# Mutating a helical minibinder against LSm5

The binder covers a largely nonpolar surface of the U6 snRNA-associated Sm-like protein LSm5 from a flowering plant, spanning a short helix, several strands and their neighboring loops. Lysine and arginine side chains border this patch.

Target sequence: MSHNPSQLLPAELIDRCIGSKIWVIMKGDKELVGTLKGFDVYVNMVLEDVTEYEITAEGRRITKLDQILLNGNNIAILVPGGSPDPE

Starting binder, 93 residues: DKDEIKKAIKAILKIIKDAMKAAKKILKKSKNKKSKEKIEELVRLLKKYMKVFKRVLKKLENDDSDNLDEIRIFLQLTIVFMKRNVDEFNDDQ

Predicted starting complex, target first:
């Protein structure tokens, strides 16, 4: 087993989340919850059954999306098993 | 191990708060609009990290979660992403 800290980076950790719901917090005003279907080395990700949350001046906007491709550069936080409003 | 995780989160929160204070001081001194915009993005990003870490700490304090493994994965991922995002600001300097 390799104990290279740079090798323990996002790929190995994100692999554990494939097939599971994840909460994605973007650098902007958007957050998403969806099932992680795949990702690449740049952490571009494909999510399915996505609920998008956006905070606007008129309140929280919620949009349902079937599938989305996320740009890894726009991702701030990945939260396995969480959601913006966990109860 | 729960206490170790709580201590780590509290330490991370203090680092974030100190970084936000330093960034706000730079904003007051800066005359370059491009540099100000980058620092403002950093402050917004740090606020997002602080919000999530506070939520997780609150759950641990309330004993609402037995999913310590999930929380460890979250911490490792967040440290990696935070380092990448902060390094992007340093590389642009």
């Amino acid at each position: 087993m390799s104990h290279n800290p740079s090798q323990l980076l996002p790929a190995e950790l994100i692999d554990r989340c494939i097939g599971s719901k994840i909460w994605v917090i973007m650098k902007g005003d958007k957050e998403l919850v969806g099932t992680l279907k795949g990702f690449d080395v740049y952490v571009n990700m494909v999510l399915e059954d996505v609920t998008e949350y956006e905070i606007t001046a008129e309140g929280r906007r919620i949009t349902k999306l079937d599938q989305i491709l996320l740009n890894g550069n726009n991702i701030a936080i990945l939260v396995p098993g969480g959601s913006p409003d966990p109860e | 191990d729960k206490d170790e995780i709580k201590k780590a989160i509290k330490a991370i929160l203090k680092i974030i708060k100190d970084a936000m204070k330093a960034a706000k001081k730079i904003l007051k001194k800066s005359k370059n609009k491009k540099s100000k915009e980058k620092i403002e993005e950093l402050v917004r990003l740090l606020k997002k990290y602080m919000k999530v870490f506070k939520r997780v700490l609150k759950k641990l304090e309330n004993d609402d979660s037995d999913n310590l493994d999930e929380i460890r994965i979250f911490l490792q991922l967040t440290i990696v992403f935070m380092k990448r995002n902060v390094d992007e600001f340093n590389d642009d300097q």

Binder helix 2 lies against the target's strands around A76 and I77, while helix 3 reaches target P10, L13, R16, K27 and P80. All structures and binding outcomes here come from computation, and none has been measured. Each variant mutates the incumbent, the best binder so far, and is compared with it.

## 1. D87N

D87N, compared with the starting binder, is predicted to preserve affinity. Neither aspartate nor asparagine at this helix 3 position keeps in contact with the target, so removing the charge costs no interaction. The incumbent stays.

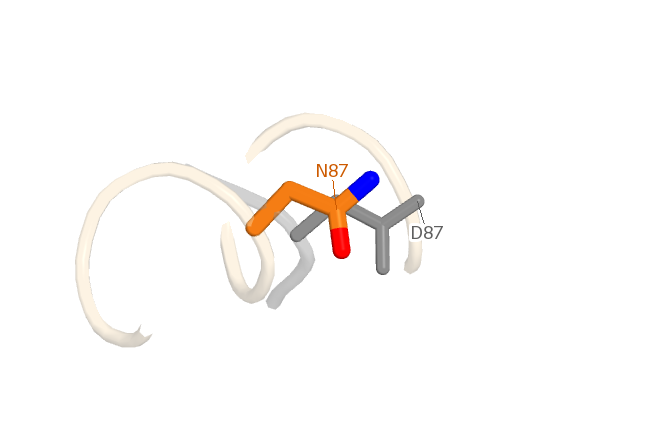
D87N, with no target residue near enough to draw; close-ups show the old side chain in gray, the new in orange and target residues in blue. The close-ups each come from a single predicted structure, whose polar contacts are dashed; a bond that most other predictions lack is treated as absent in the text.

## 2. E88Q

Incorporating E88Q leaves modelled affinity about the same. The helix 3 salt bridge to target K27 becomes a hydrogen bond, which suggests that a neutral polar partner serves this lysine about equally well. E88 is retained.

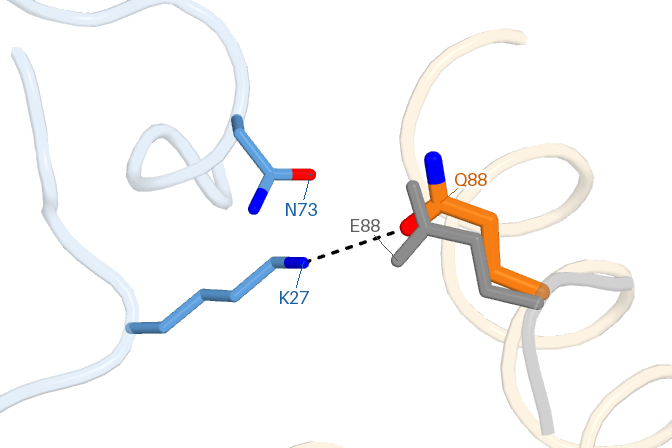
E88Q with target K27 and N73.

## 3. I73L

Predicted affinity following I73L increases. Isoleucine on helix 3 touches only target R16, whereas leucine also reaches L13, C17 and P80. Moving the branch farther from the backbone probably lets the same nonpolar volume fit better between the target's helix and P80. I73L is carried forward.

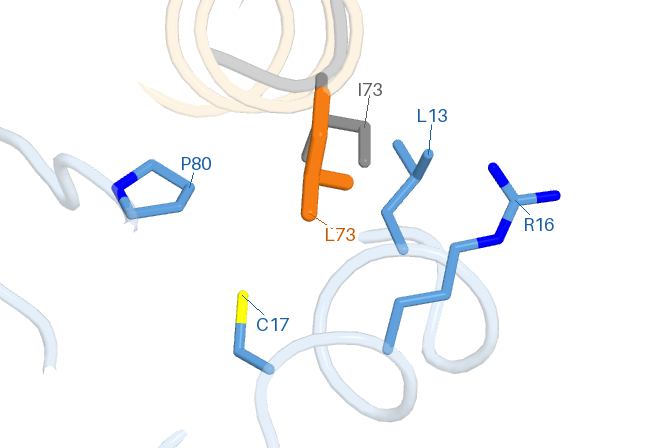
I73L with target L13, R16, C17 and P80.

## 4. N85Y

With N85Y introduced, computed affinity rises. Asparagine on helix 3 touches and hydrogen bonds to target K27, yet tyrosine has no persistent partner in this model.

On helix 2, binder K48 gains contact with target I25 and a hydrogen bond to the M26 backbone, and binder K51 forms a salt bridge with target E31. Binder Y49 loses its side-on contact with target A76. The benefit may come from this resettling, as the tyrosine's own contacts do not explain it. N85Y joins the incumbent.

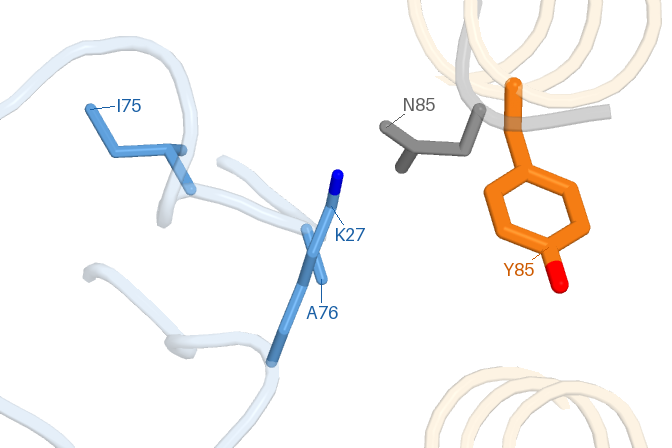
N85Y with target K27, I75 and A76.

## 5. Q76E

Q76E is predicted to leave affinity essentially unchanged. Glutamine and glutamate on helix 3 both rest against target L13, a contact that their similar shapes presumably supply regardless of charge. Q76 stays.

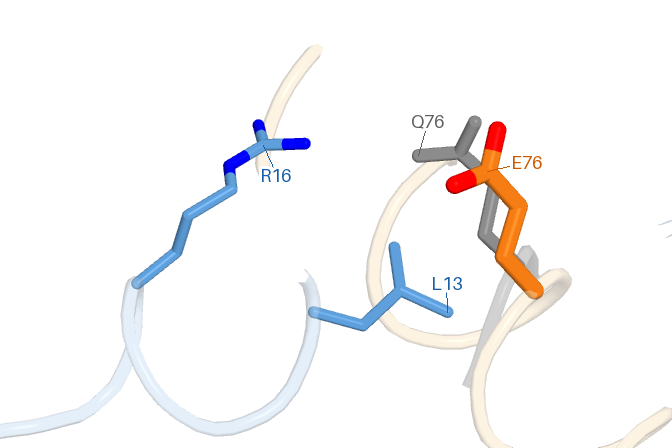
Q76E with target L13 and R16.

## 6. V80Y

Incorporating V80Y does not appreciably alter expected affinity. Tyrosine, like valine, meets target P10 from helix 3. There appears to be room for a ring, but it finds no further partner, and V80 is kept.

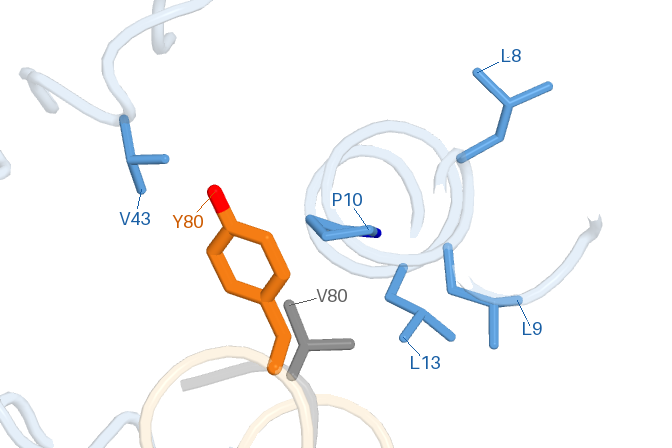
V80Y with target L8, L9, P10, L13 and V43.

## 7. E70Y

Modelled affinity following E70Y decreases. Both helix 3 side chains lie against target P80. Elsewhere, binder R55 gains a hydrogen bond to the target D85 backbone, and binder R84 is no longer close to the like charge of target K27. Both changes look favorable, so the contacts leave the decline unexplained. E70 stays.

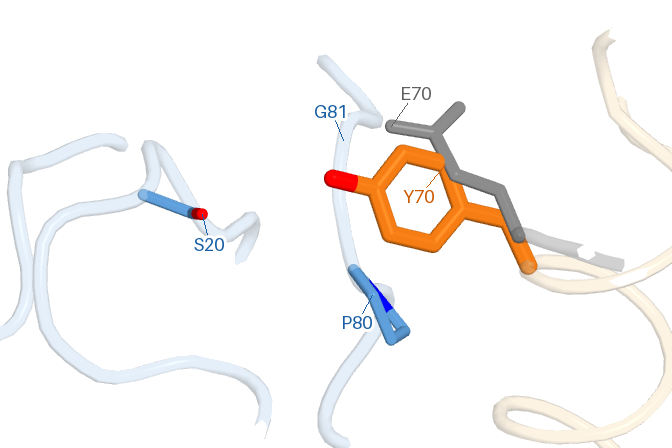
E70Y with target S20, P80 and G81.

## 8. D87N

With D87N introduced alongside I73L+N85Y, predicted affinity holds steady. Neither side chain engages the target in this background either, and the incumbent is unchanged.

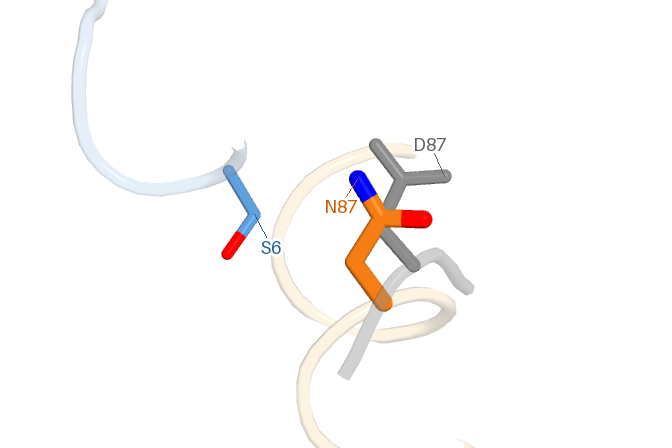
D87N with target S6.

## 9. V52I

V52I, compared with the incumbent, is predicted to enhance affinity greatly. Valine on helix 2 touches target W23 at this stage, while isoleucine spans W23 and V79. Its extra carbon plausibly fills a nonpolar gap over the strands.

The rest of the helix adjusts too. Binder E41 meets target K27, binder R44 hydrogen bonds to the K27 backbone, and binder K48 forms a salt bridge with target E31. Hydrogen bonds from binder K48 to the target M26 and G28 backbones disappear, as does that from binder Y49 to the target A76 backbone. V52I is carried forward.

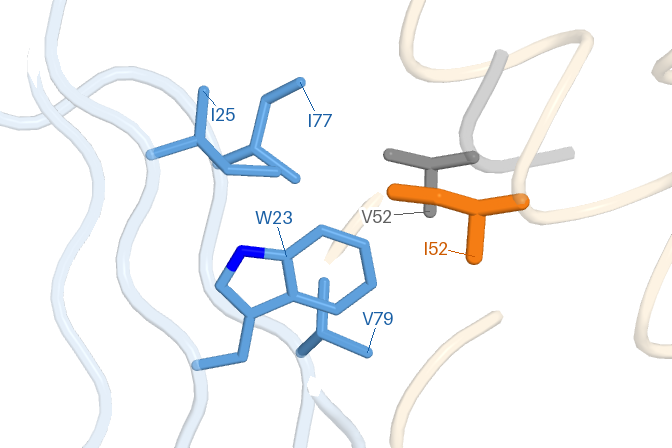
V52I with target W23, I25, I77 and V79.

## 10. L77F

Incorporating L77F reduces computed affinity. Leucine on helix 3 sits against target L13, L78 and P80, and phenylalanine adds I14 and C17. However, binder E41, R44 and Y85, all engaging target K27 in the incumbent, lose those contacts. The ring may shift the binder enough to loosen that edge of the interface. L77 stays.

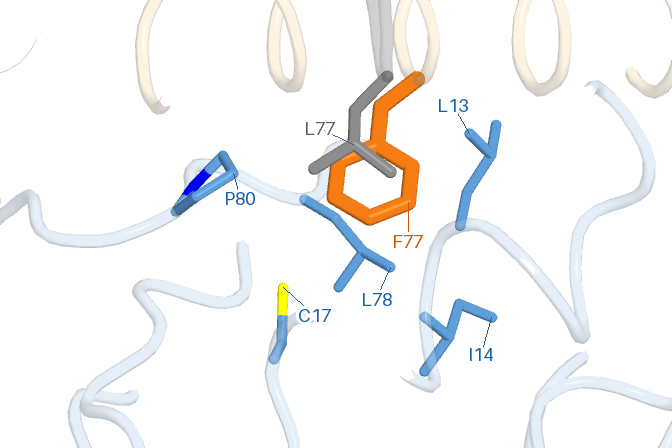
L77F with target L13, I14, C17, L78 and P80.

## 11. D3E

Predicted affinity following D3E is maintained. This helix 1 position is away from the target with either residue, and the longer side chain carries the same charge. The mutation is not kept.

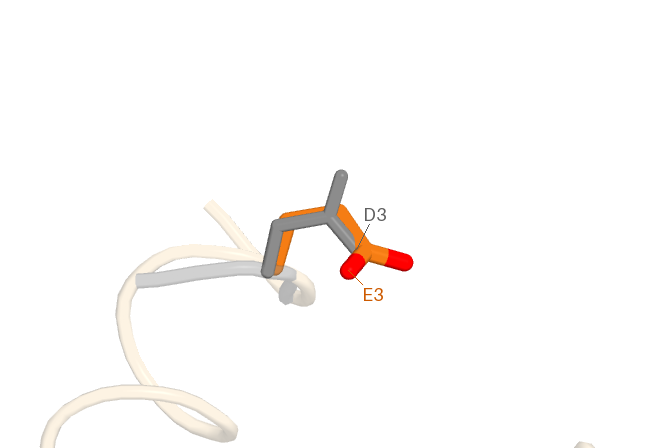
D3E, with no target residue near enough to draw.

## 12. V80R

With V80R introduced, modelled affinity falls sharply. Valine now touches both target P10 and L13, but arginine keeps only P10, and binder E41 and R44 lose hold of target K27. Since tyrosine is tolerated in an earlier background, size alone is an unlikely cause. A positive charge on this nonpolar patch is the more plausible problem. V80 stays.

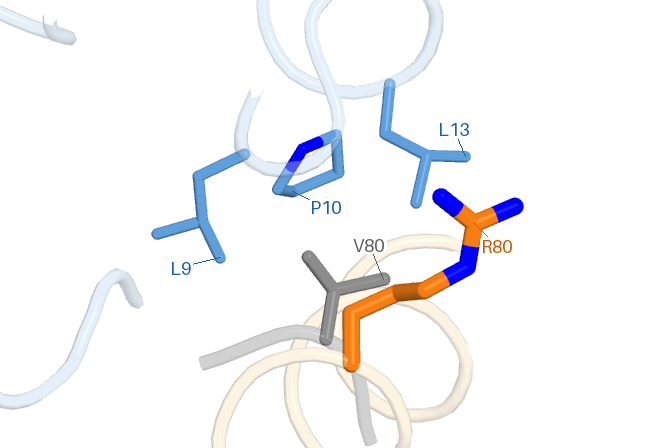
V80R with target L9, P10 and L13.

## 13. Q76E

Q76E, compared with the present incumbent, is expected to preserve affinity. Glutamate keeps the contact with target L13 and this time adds a salt bridge to target R16. The cost of stripping water from the two charges may offset their attraction. Q76 is retained.

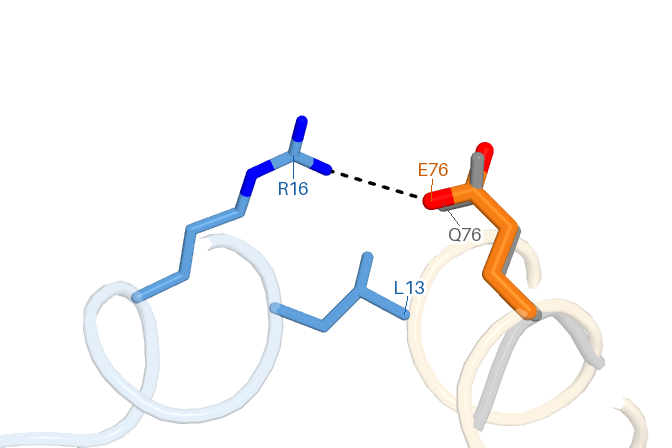
Q76E with target L13 and R16.

## 14. K83G

Incorporating K83G lowers predicted affinity. Neither residue maintains a target contact, although the hydrogen bond from binder R44 to the target K27 backbone is lost. Glycine favors helices poorly, so it may unsettle helix 3 and the interface residues on either side. K83 stays.

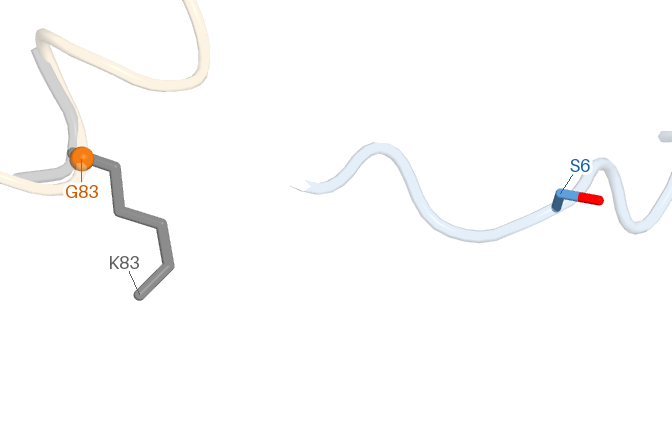
K83G with target S6.

## 15. D87N

Computed affinity following D87N, with V52I now also present, is about level. The position again has no lasting partner on the target, and D87 remains.

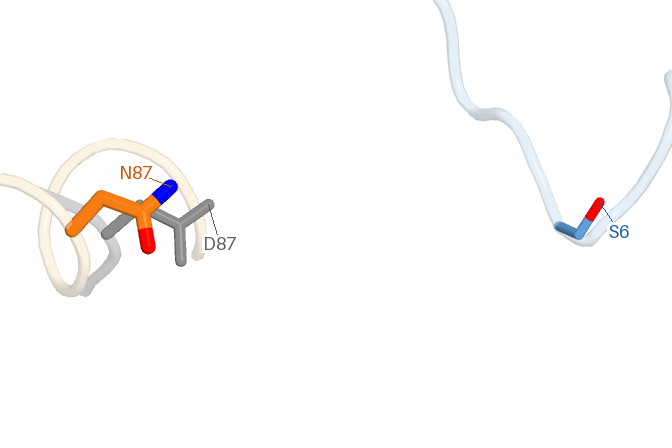
D87N with target S6.

## 16. L73Y

With L73Y introduced, predicted affinity drops steeply. Leucine in the incumbent touches target L13, R16 and P80. Tyrosine keeps these, adds C17 and hydrogen bonds to the L13 backbone, while neighboring binder F74 loses target L78. The ring probably crowds a site better suited to leucine, and L73 stays.

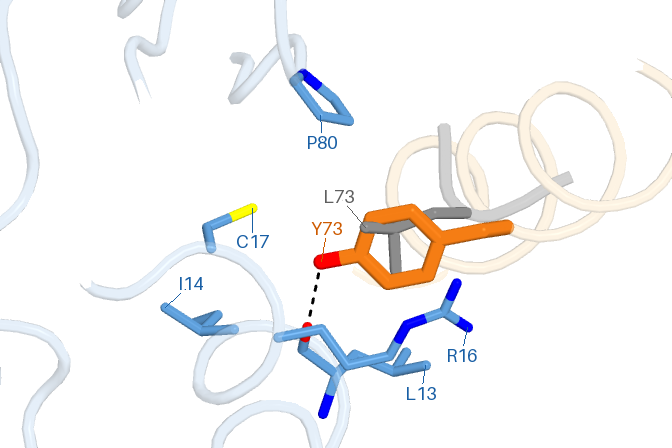
L73Y with target L13, I14, R16, C17 and P80.

## 17. L73W

L73W is predicted to reduce affinity greatly. Tryptophan keeps leucine's partners and, like tyrosine, adds target C17 and a hydrogen bond to the L13 backbone. Binder Y49 regains its bond to the target A76 backbone, but binder R44, K48 and E70 lose their contacts with target K27, I77 and P80, respectively. This again suggests that excess bulk displaces the binder. L73 is retained.

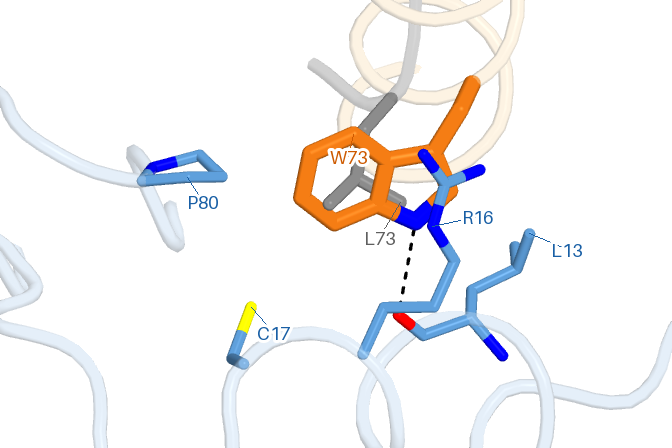
L73W with target L13, R16, C17 and P80.

## The final design and what LSm5 favors

The best design is V52I+I73L+N85Y. It is predicted to bind far better than the starting binder, and its interface is modelled with confidence.

Final binder: DKDEIKKAIKAILKIIKDAMKAAKKILKKSKNKKSKEKIEELVRLLKKYMKIFKRVLKKLENDDSDNLDEIRLFLQLTIVFMKRYVDEFNDDQ

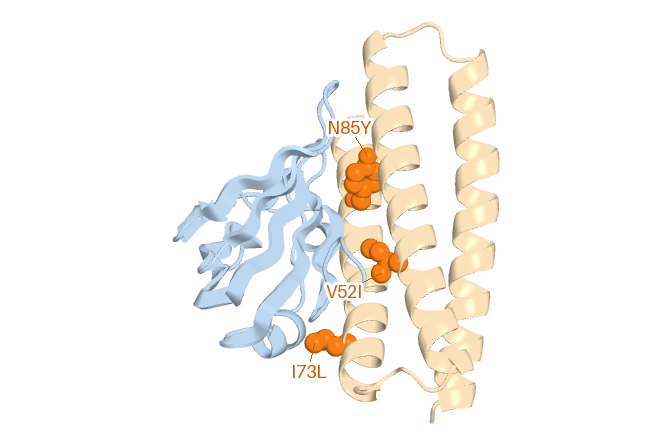
The final complex, with the target in pale blue, the binder in pale orange and side chains changed from the start as orange spheres.

The predictions favor medium-sized aliphatic side chains at the heart of the interface: isoleucine at binder 52 over target W23 and V79, and leucine at binder 73 and 77 between target L13 and P80. Binder L45, Y49, F74 and F81 complete the nonpolar cover over target V43 and I75 through P80, though none is varied here. Binder 80, beside target P10, accepts valine or tyrosine.

At the rim, the predictions favor tyrosine over asparagine at binder 85 and glutamate over tyrosine at 70. The final model surrounds target K27 with binder E41, R44, Y85 and E88, and pairs binder K48 with target E31. Glutamine and glutamate score alike at binder 76 and 88, so those salt bridges appear optional.

The changes to avoid, by these predictions, are aromatic rings at binder 73, phenylalanine at 77, arginine at 80 and glycine at 83. Extra contacts at one position seem to help only when the rest of the interface can accommodate them.